Reshaping an antibody against a sterol binding protein

Our target is a sterol binding protein from Thermoplasmata, or possibly one domain of it: MTMEEQLRGLIDKFNKKMAEDEKMRDEVKHLTKTVNIDLDTEKYSFKLENAEIFDFSCTALNEADVVITSTPENLQKLLDKELRPMRAYLTKKITIKGKIQDLMFLKKFF

Our starting binder is an antibody Fv: VH: QVKLVESGGGVVQPGRSLRLSCEASGFKVSHYSMHWVRQAPGKGLEWVAVIRESGIYKYYADSVKGRFTISRDNSKNTVFMQMDSLRAEDTAVYYCHRATPLAPDGPDYWGQGTLVTVSS VL: DIQMTQSPSTLSASVGDRVTITCRASQFISNELAWYQQKPGKAPKLLIYKASNLQSGVPSRFSGSGSETHFTLTISSLQPDDVATYYCQEYKKIPWTFGQGTKVEIK

A model of the two together, with the target as the first chain:
Amino acid sequence: MTMEEQLRGLIDKFNKKMAEDEKMRDEVKHLTKTVNIDLDTEKYSFKLENAEIFDFSCTALNEADVVITSTPENLQKLLDKELRPMRAYLTKKITIKGKIQDLMFLKKFF
Amino acid sequence: QVKLVESGGGVVQPGRSLRLSCEASGFKVSHYSMHWVRQAPGKGLEWVAVIRESGIYKYYADSVKGRFTISRDNSKNTVFMQMDSLRAEDTAVYYCHRATPLAPDGPDYWGQGTLVTVSS
Amino acid sequence: DIQMTQSPSTLSASVGDRVTITCRASQFISNELAWYQQKPGKAPKLLIYKASNLQSGVPSRFSGSGSETHFTLTISSLQPDDVATYYCQEYKKIPWTFGQGTKVEIK
Repeated sequence: MTMEEQLRGLIDKFNKKMAEDEKMRDEVKHLTKTVNIDLDTEKYSFKLENAEIFDFSCTALNEADVVITSTPENLQKLLDKELRPMRAYLTKKITIKGKIQDLMFLKKFF
Repeated sequence: QVKLVESGGGVVQPGRSLRLSCEASGFKVSHYSMHWVRQAPGKGLEWVAVIRESGIYKYYADSVKGRFTISRDNSKNTVFMQMDSLRAEDTAVYYCHRATPLAPDGPDYWGQGTLVTVSS
Repeated sequence: DIQMTQSPSTLSASVGDRVTITCRASQFISNELAWYQQKPGKAPKLLIYKASNLQSGVPSRFSGSGSETHFTLTISSLQPDDVATYYCQEYKKIPWTFGQGTKVEIK
């Protein structure tokens, strides 16, 4: 089992939340980003624009504005709420290449 | 093995409705943005509508906004387009389209098209 | 919205000729441009994506170039099988827009 289904689920939850909550949507609607997720043996990508995630793929883009690096195990712990996003970042269980303005998106995505 | 089959076209009078279907095989429609593109006889291609992967976000060309509704049924792996208040200028072959422009996931796919004729 | 202006509308050339079709976008679209080939009674077929990347299975005589707002499709040596109508399409933003098409014929 790959992380594909779980990532699609997380994306669906994000998109539903943004469609339902205008205040949350306003906090990220200014971002236009390409995102790679590198999980060692698995690679994924998607676009973020106007608070919508779309064009999900099971491949990495050659270049992306945001690169999230982790492992399938650590990502699973985040989804299961066994690992908090800030602790994961500070302990380097997730590393992120991107800009500080991406933090609001990352907090809402995880 | 990827296949898209459109159906539901026909001849109708102005002001009437039609519902187009696009049945997909070889992939899940919920994994891709799915589009409708039309081509009037002897004319070029015109983008009409998209339903995004989530099924939440749907976008339309200005020429059809308020009259056409894109939707999908994941259990049937089928995309629909409800076309209301049809006009003569809606006469076209309607193609279902899966595009993969971001990554080398394989070729983009088009159905064979279904003809909609709107005339008195 | 983005407008795509394609030229020429019709092109007539001999077998073996180098053929060039141009497409101009009304706005910056980076490299998010595709070229399609369409034969009568058939759906469009993708030739080029990201302005210059050749789709798998497309003959190497096809090439694409350009970026930003000016793009070119080139057929280095026109073959009888290349008689078709060609469309450019931007996919940078919804609504997607197509050029009006170029019909390529053999003299």

The site spans a helical stretch that includes R8, D12, N15 and K16, strands carrying K47, E52 and F54, and a loop region from D55 to N62. Target residues have no prefix, while H: and L: mark the antibody's heavy and light chains, each numbered sequentially. At the start, CDR-H2 makes most of the contacts, with support from H:H31 against R8, H:L102 against L61 and a salt bridge from L:E32 to K47. Every structure and every effect on binding here comes from computation, not experiment.

We begin with Y to F at position H:57, in CDR-H2, which is predicted to stabilize the complex. The tyrosine lies against N15 and E52 and hydrogen bonds to R25. Phenylalanine gives up that bond but keeps the packing, so the hydroxyl seems dispensable, perhaps because it costs more to take out of water than its bond repays. This variant becomes the current lead.

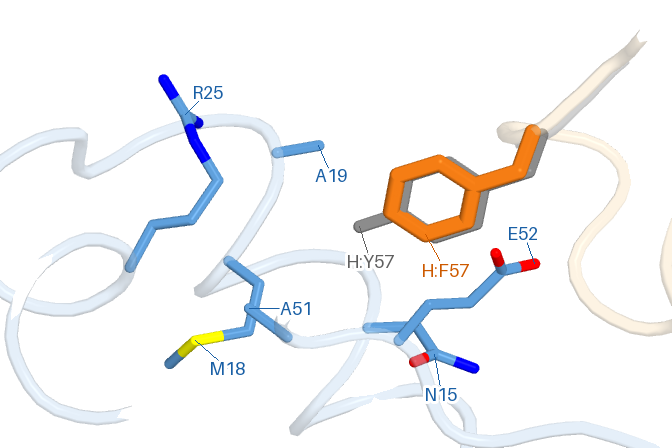
Y to F at H:57 near N15, R25 and E52, with the old side chain gray, the new one orange and target residues blue. These views use one predicted model apiece and draw its polar contacts as dashes; the text follows the consensus of the predictions, so the two can differ.

Next door, we try I to V at position H:56, and the ranking hardly moves. Isoleucine reaches K16 and A19, whereas the shorter valine rests on N15, and H:S54 picks up contact with D12 and a hydrogen bond to N15. It looks like an even trade, and the current lead stays.

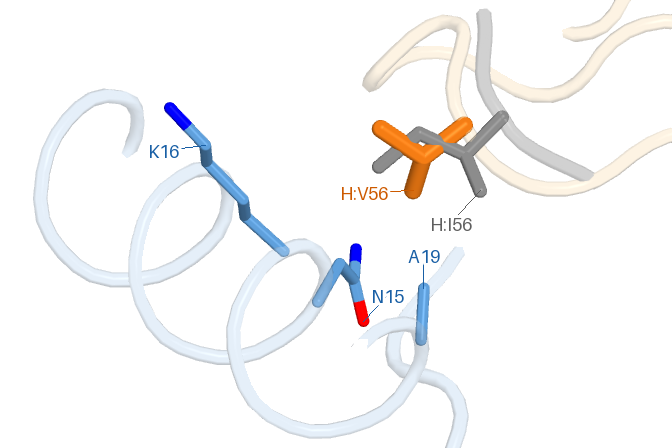
I to V at H:56, with N15, K16 and A19.

Now take R to Y at position H:52. The change is predicted to be very harmful. The arginine lies against E52 and F54 and forms a salt bridge with E52; with tyrosine, the antibody cannot be reliably placed on the target. A neutral ring probably cannot replace that long, positive side chain.

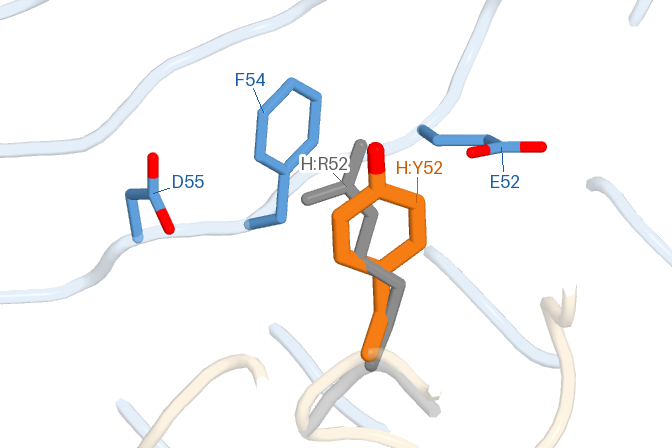
R to Y at H:52, with E52, F54 and D55.

Changing S to G at position H:54 is predicted to be harmless, though no help. The serine only grazes D12 and N15, and glycine still brushes D12. In this design the side chain apparently contributes little, and we keep serine.

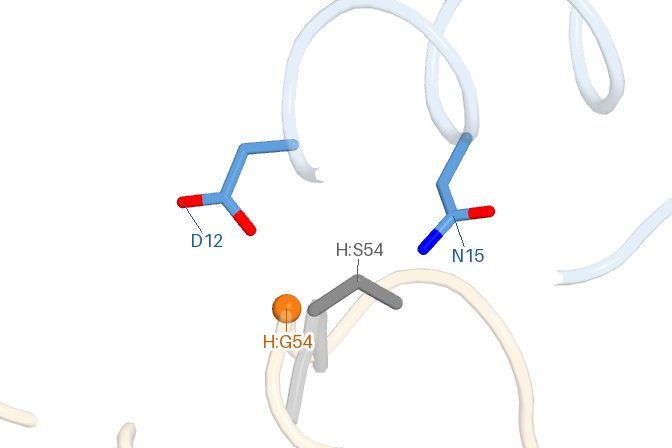
S to G at H:54, with D12 and N15.

The next variant combines E to S at position H:53, S to G at H:54 and P to V at H:101. It ranks far lower, with no dependable binding mode. In the current lead, H:E53 rests on F54 and hydrogen bonds to the backbone of D55 and F56, while H:P101 in CDR-H3 touches D55. Since the glycine is tolerated alone, suspicion falls on the other two changes, though we cannot separate them.

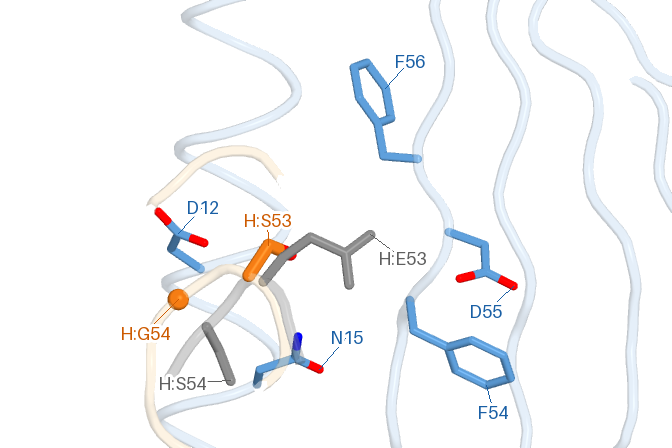
E to S at H:53 and S to G at H:54, with D12, N15, F54, D55 and F56.

Consider H to Y at position H:31, E to M at H:53 and A to N at H:103. Together they are predicted to destabilize the complex severely. The tyrosine adds D12 to its contact with R8, the methionine packs on I11 and F54, and the asparagine remains peripheral. But the antibody shifts, H:L102 leaves L61, and the backbone bonds from H:53 disappear. Those bonds may be worth more than relieving the repulsion between H:E53 and D55, although no change is isolated here.

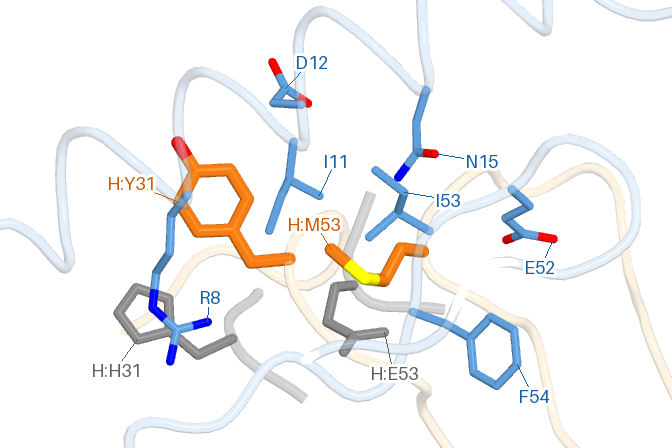
E to M at H:53 and H to Y at H:31, with R8, I11, D12 and F54.

We then make R to W at position H:52, S to Y at H:54 and L to D at H:102. The variant ranks far below the current lead, and its placement is uncertain. It removes the salt bridge to E52, puts a large ring close to D12 and N15, and swaps a leucine lying on K47 and L61 for a charge. Losing the arginine could be enough, so we learn little about the other two.

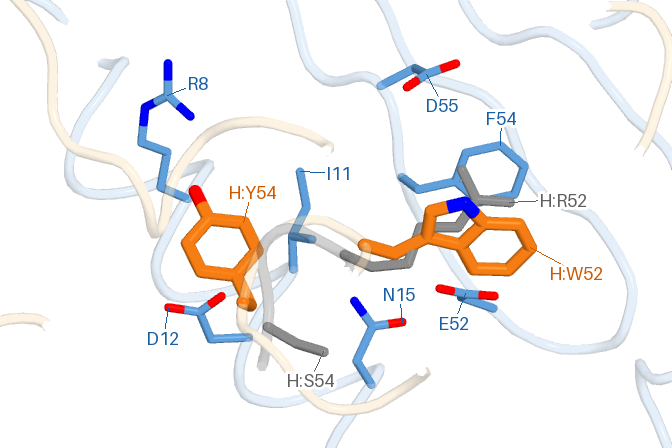
R to W at H:52 and S to Y at H:54, laid onto the earlier design's pose, with D12, N15, E52 and F54.

What about F to L at position H:57? The prediction is a strongly destabilized complex. Leucine keeps the contact with E52 but loses N15. Being hydrophobic is apparently not enough here: it seems to take a broad ring to span helix and strand.

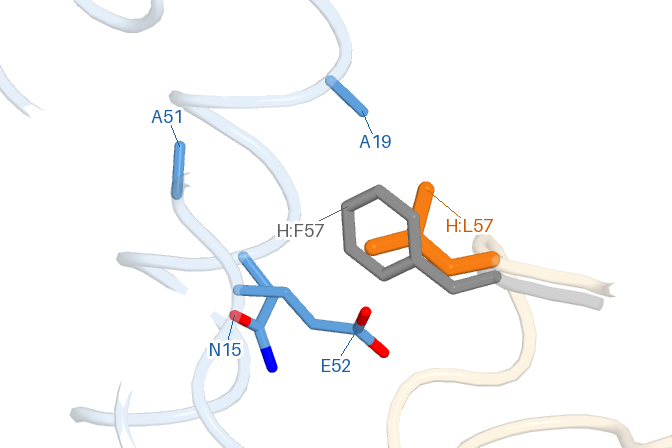
F to L at H:57, with N15, A19 and E52.

In CDR-H3, we combine T to N at position H:100, P to F at H:101 and A to S at H:103. This set is predicted to be helpful. The threonine has no lasting contact, but asparagine sits against D55 and hydrogen bonds to the backbone of D55 and F56. The phenylalanine gives up proline's contact with D55, the serine just skims S57, and H:F57 gains A19. An amide suits exposed backbone, making it a plausible source of the gain, though untested alone. All three changes enter the current lead.

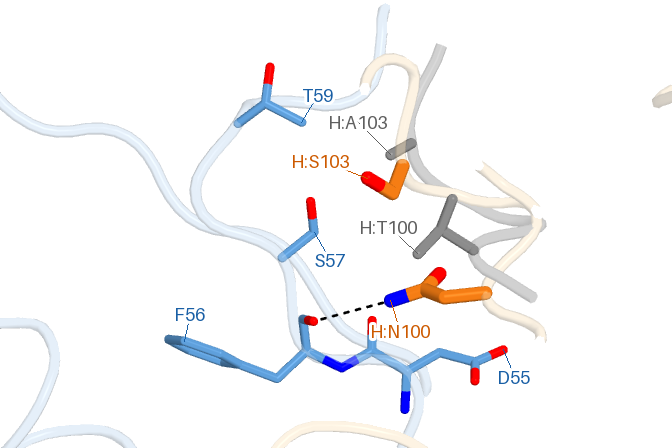
T to N at H:100 and A to S at H:103, with D55, F56, S57 and T59.

From there, we try S to F at position H:33, S to N at H:54 and S to N at H:103. These are predicted to be highly harmful, and no clear arrangement of the complex emerges. Each serine makes only glancing contact: H:S33 with F54 and D55, H:S54 with D12 and N15, and H:S103 with S57. All the replacements are larger, so crowding is a possible cause, but we cannot say where.

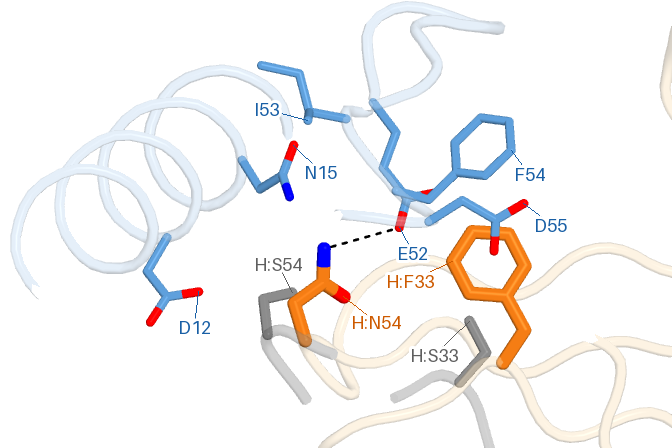
S to F at H:33 and S to N at H:54, with D12, N15, F54 and D55.

Another variant brings I to V at position H:56 together with P to E at H:104 and P to L at H:107. It ranks higher. Valine keeps the contacts with N15 and K16, the glutamate reaches N62 where proline touched T59, and H:107 stays off the target. Meanwhile H:S54 gains hydrogen bonds to D12 and N15, and H:N100 loses its bond to F56. Valine alone made little difference earlier, so replacing the prolines may help CDR-H3 settle, or the changes may cooperate. We carry all three forward.

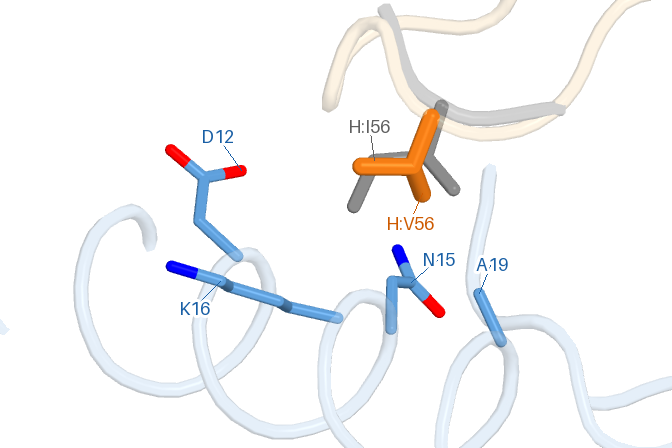
I to V at H:56, with D12, N15, K16 and A19.

Next come V to I at position H:56, F to R at H:57 and E to P at H:104, and the variant ranks lower. The arginine forms a salt bridge with E52 and bonds to the backbone of N50 and A51, but abandons N15 and A19. The isoleucine keeps only K16, the proline loses N62, and H:S54 loses its bonds to D12 and N15. The new polar contacts apparently do not make up for a looser hold on the helix and loop.

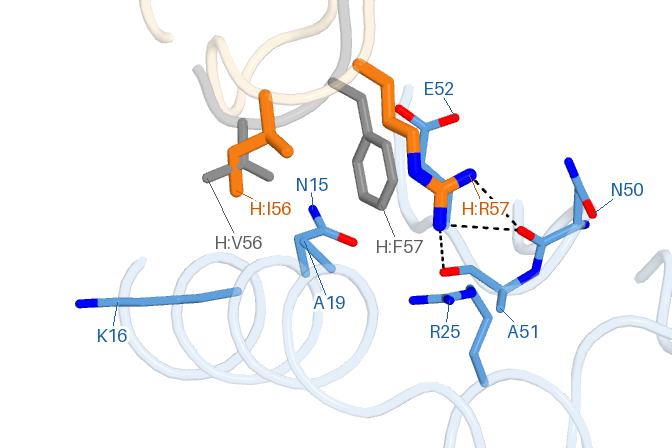
F to R at H:57 and V to I at H:56, with N15, K16, A19, N50, A51 and E52.

With D to T at position H:105, the predicted stability is essentially unchanged. The aspartate scarcely reaches T59, and threonine makes no persistent contact, as we might expect at the rim of an interface. The current lead stands.

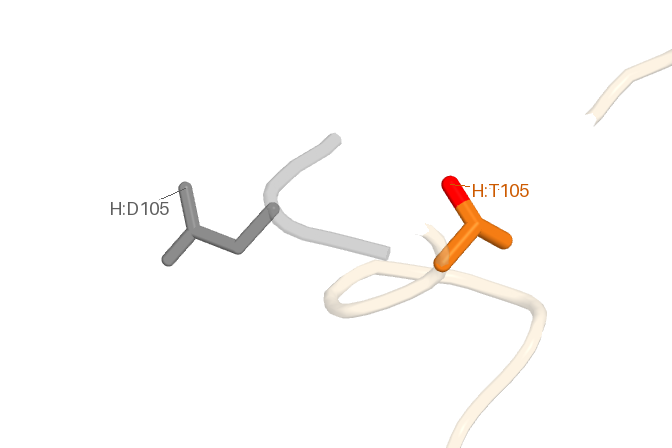
D to T at H:105, with the old binder laid onto the new pose and no target residue close enough to draw.

Now we combine S to E at position H:33, S to P at H:54 and N to T at H:100. A large destabilization is predicted, and the antibody finds no reliable position. The glutamate would bring negative charge near D55, proline cannot reproduce the serine's bonds to D12 and N15, and the asparagine that bonds to the D55 backbone is gone. Earlier designs dock well with this threonine, so the other two changes are likelier causes.

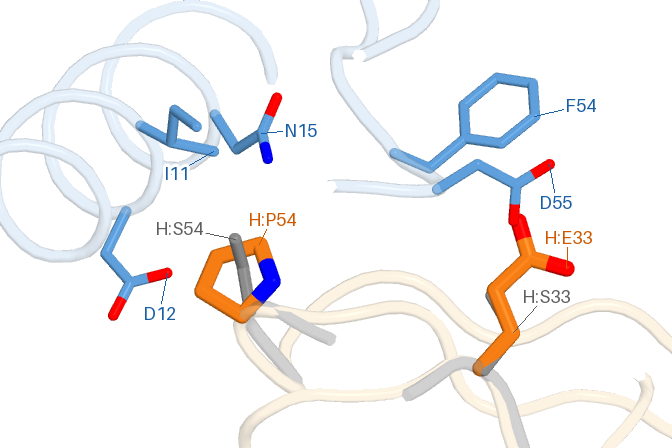
S to P at H:54 and S to E at H:33, laid onto the earlier design's pose, with D12, N15, F54 and D55.

Changing R to E at position H:52 sends the variant far down the ranking, without a trustworthy model of the complex. The arginine's salt bridge partner, the target's E52, would now face a like charge. As with tyrosine, the result suggests that this spot needs a positive side chain.

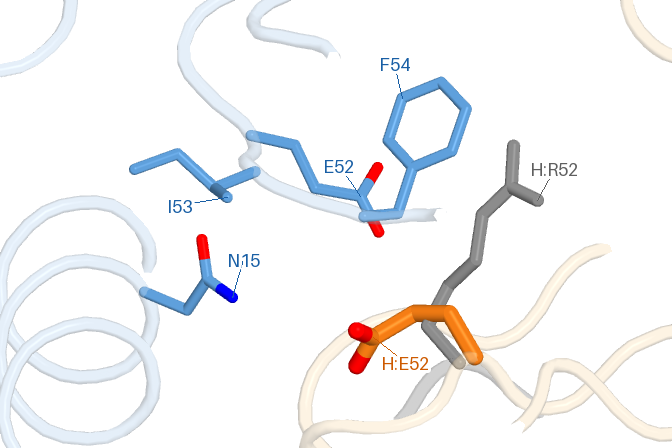
R to E at H:52, laid onto the earlier design's pose, with E52 and F54.

For V to N at position H:56, the predicted effect is very harmful. Valine nestles against N15 and K16, while asparagine, similar in size but polar, leaves the docking unresolved. Since isoleucine also serves here, a branched, nonpolar side chain seems to be what matters.

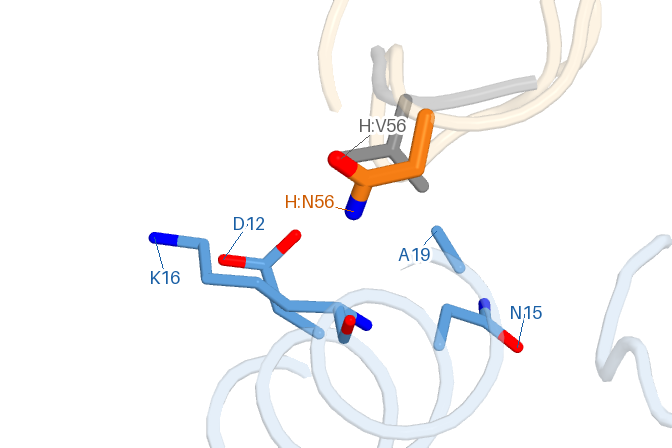
V to N at H:56, with N15, K16 and A19.

The best design overall is therefore the current lead, which ranks far higher than the start and has a confidently predicted interface. It carries H:V56, H:F57, H:N100, H:F101, H:S103, H:E104 and H:L107: VH: QVKLVESGGGVVQPGRSLRLSCEASGFKVSHYSMHWVRQAPGKGLEWVAVIRESGVFKYYADSVKGRFTISRDNSKNTVFMQMDSLRAEDTAVYYCHRANFLSEDGLDYWGQGTLVTVSS VL: DIQMTQSPSTLSASVGDRVTITCRASQFISNELAWYQQKPGKAPKLLIYKASNLQSGVPSRFSGSGSETHFTLTISSLQPDDVATYYCQEYKKIPWTFGQGTKVEIK

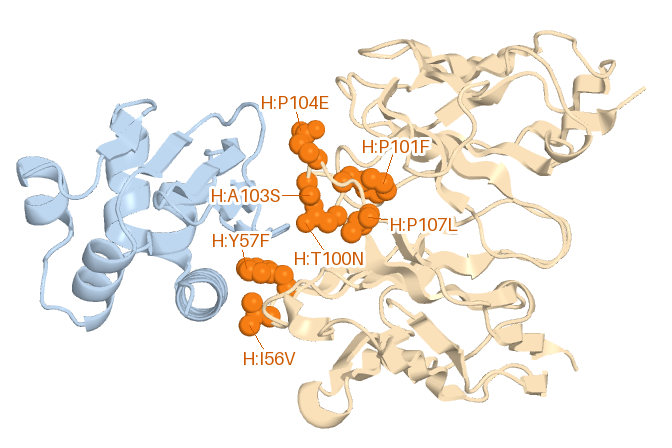
The whole final complex, with the target pale blue, the binder pale orange and side chains that differ from the start as orange spheres.

So what does this target want? The predictions most clearly favor arginine at H:52 to pair with E52, phenylalanine at H:57 across N15, A19 and E52, and valine or isoleucine at H:56 against the helix. With less direct evidence, they favor H:E53 and H:N100 bonding to the backbone around D55, small residues at H:33 and H:54, H:L102 against F46, K47 and L61, and H:E104 reaching N62. The contacts from H:H31 to R8, H:Y59 to E52 and L:E32 to K47 complete the modelled interface.

The predictions argue against losing the positive charge at H:52, losing the ring at H:57 or putting a polar amide at H:56. Bulk at H:33 or H:54 also looks risky, although it is only ever tried alongside other changes.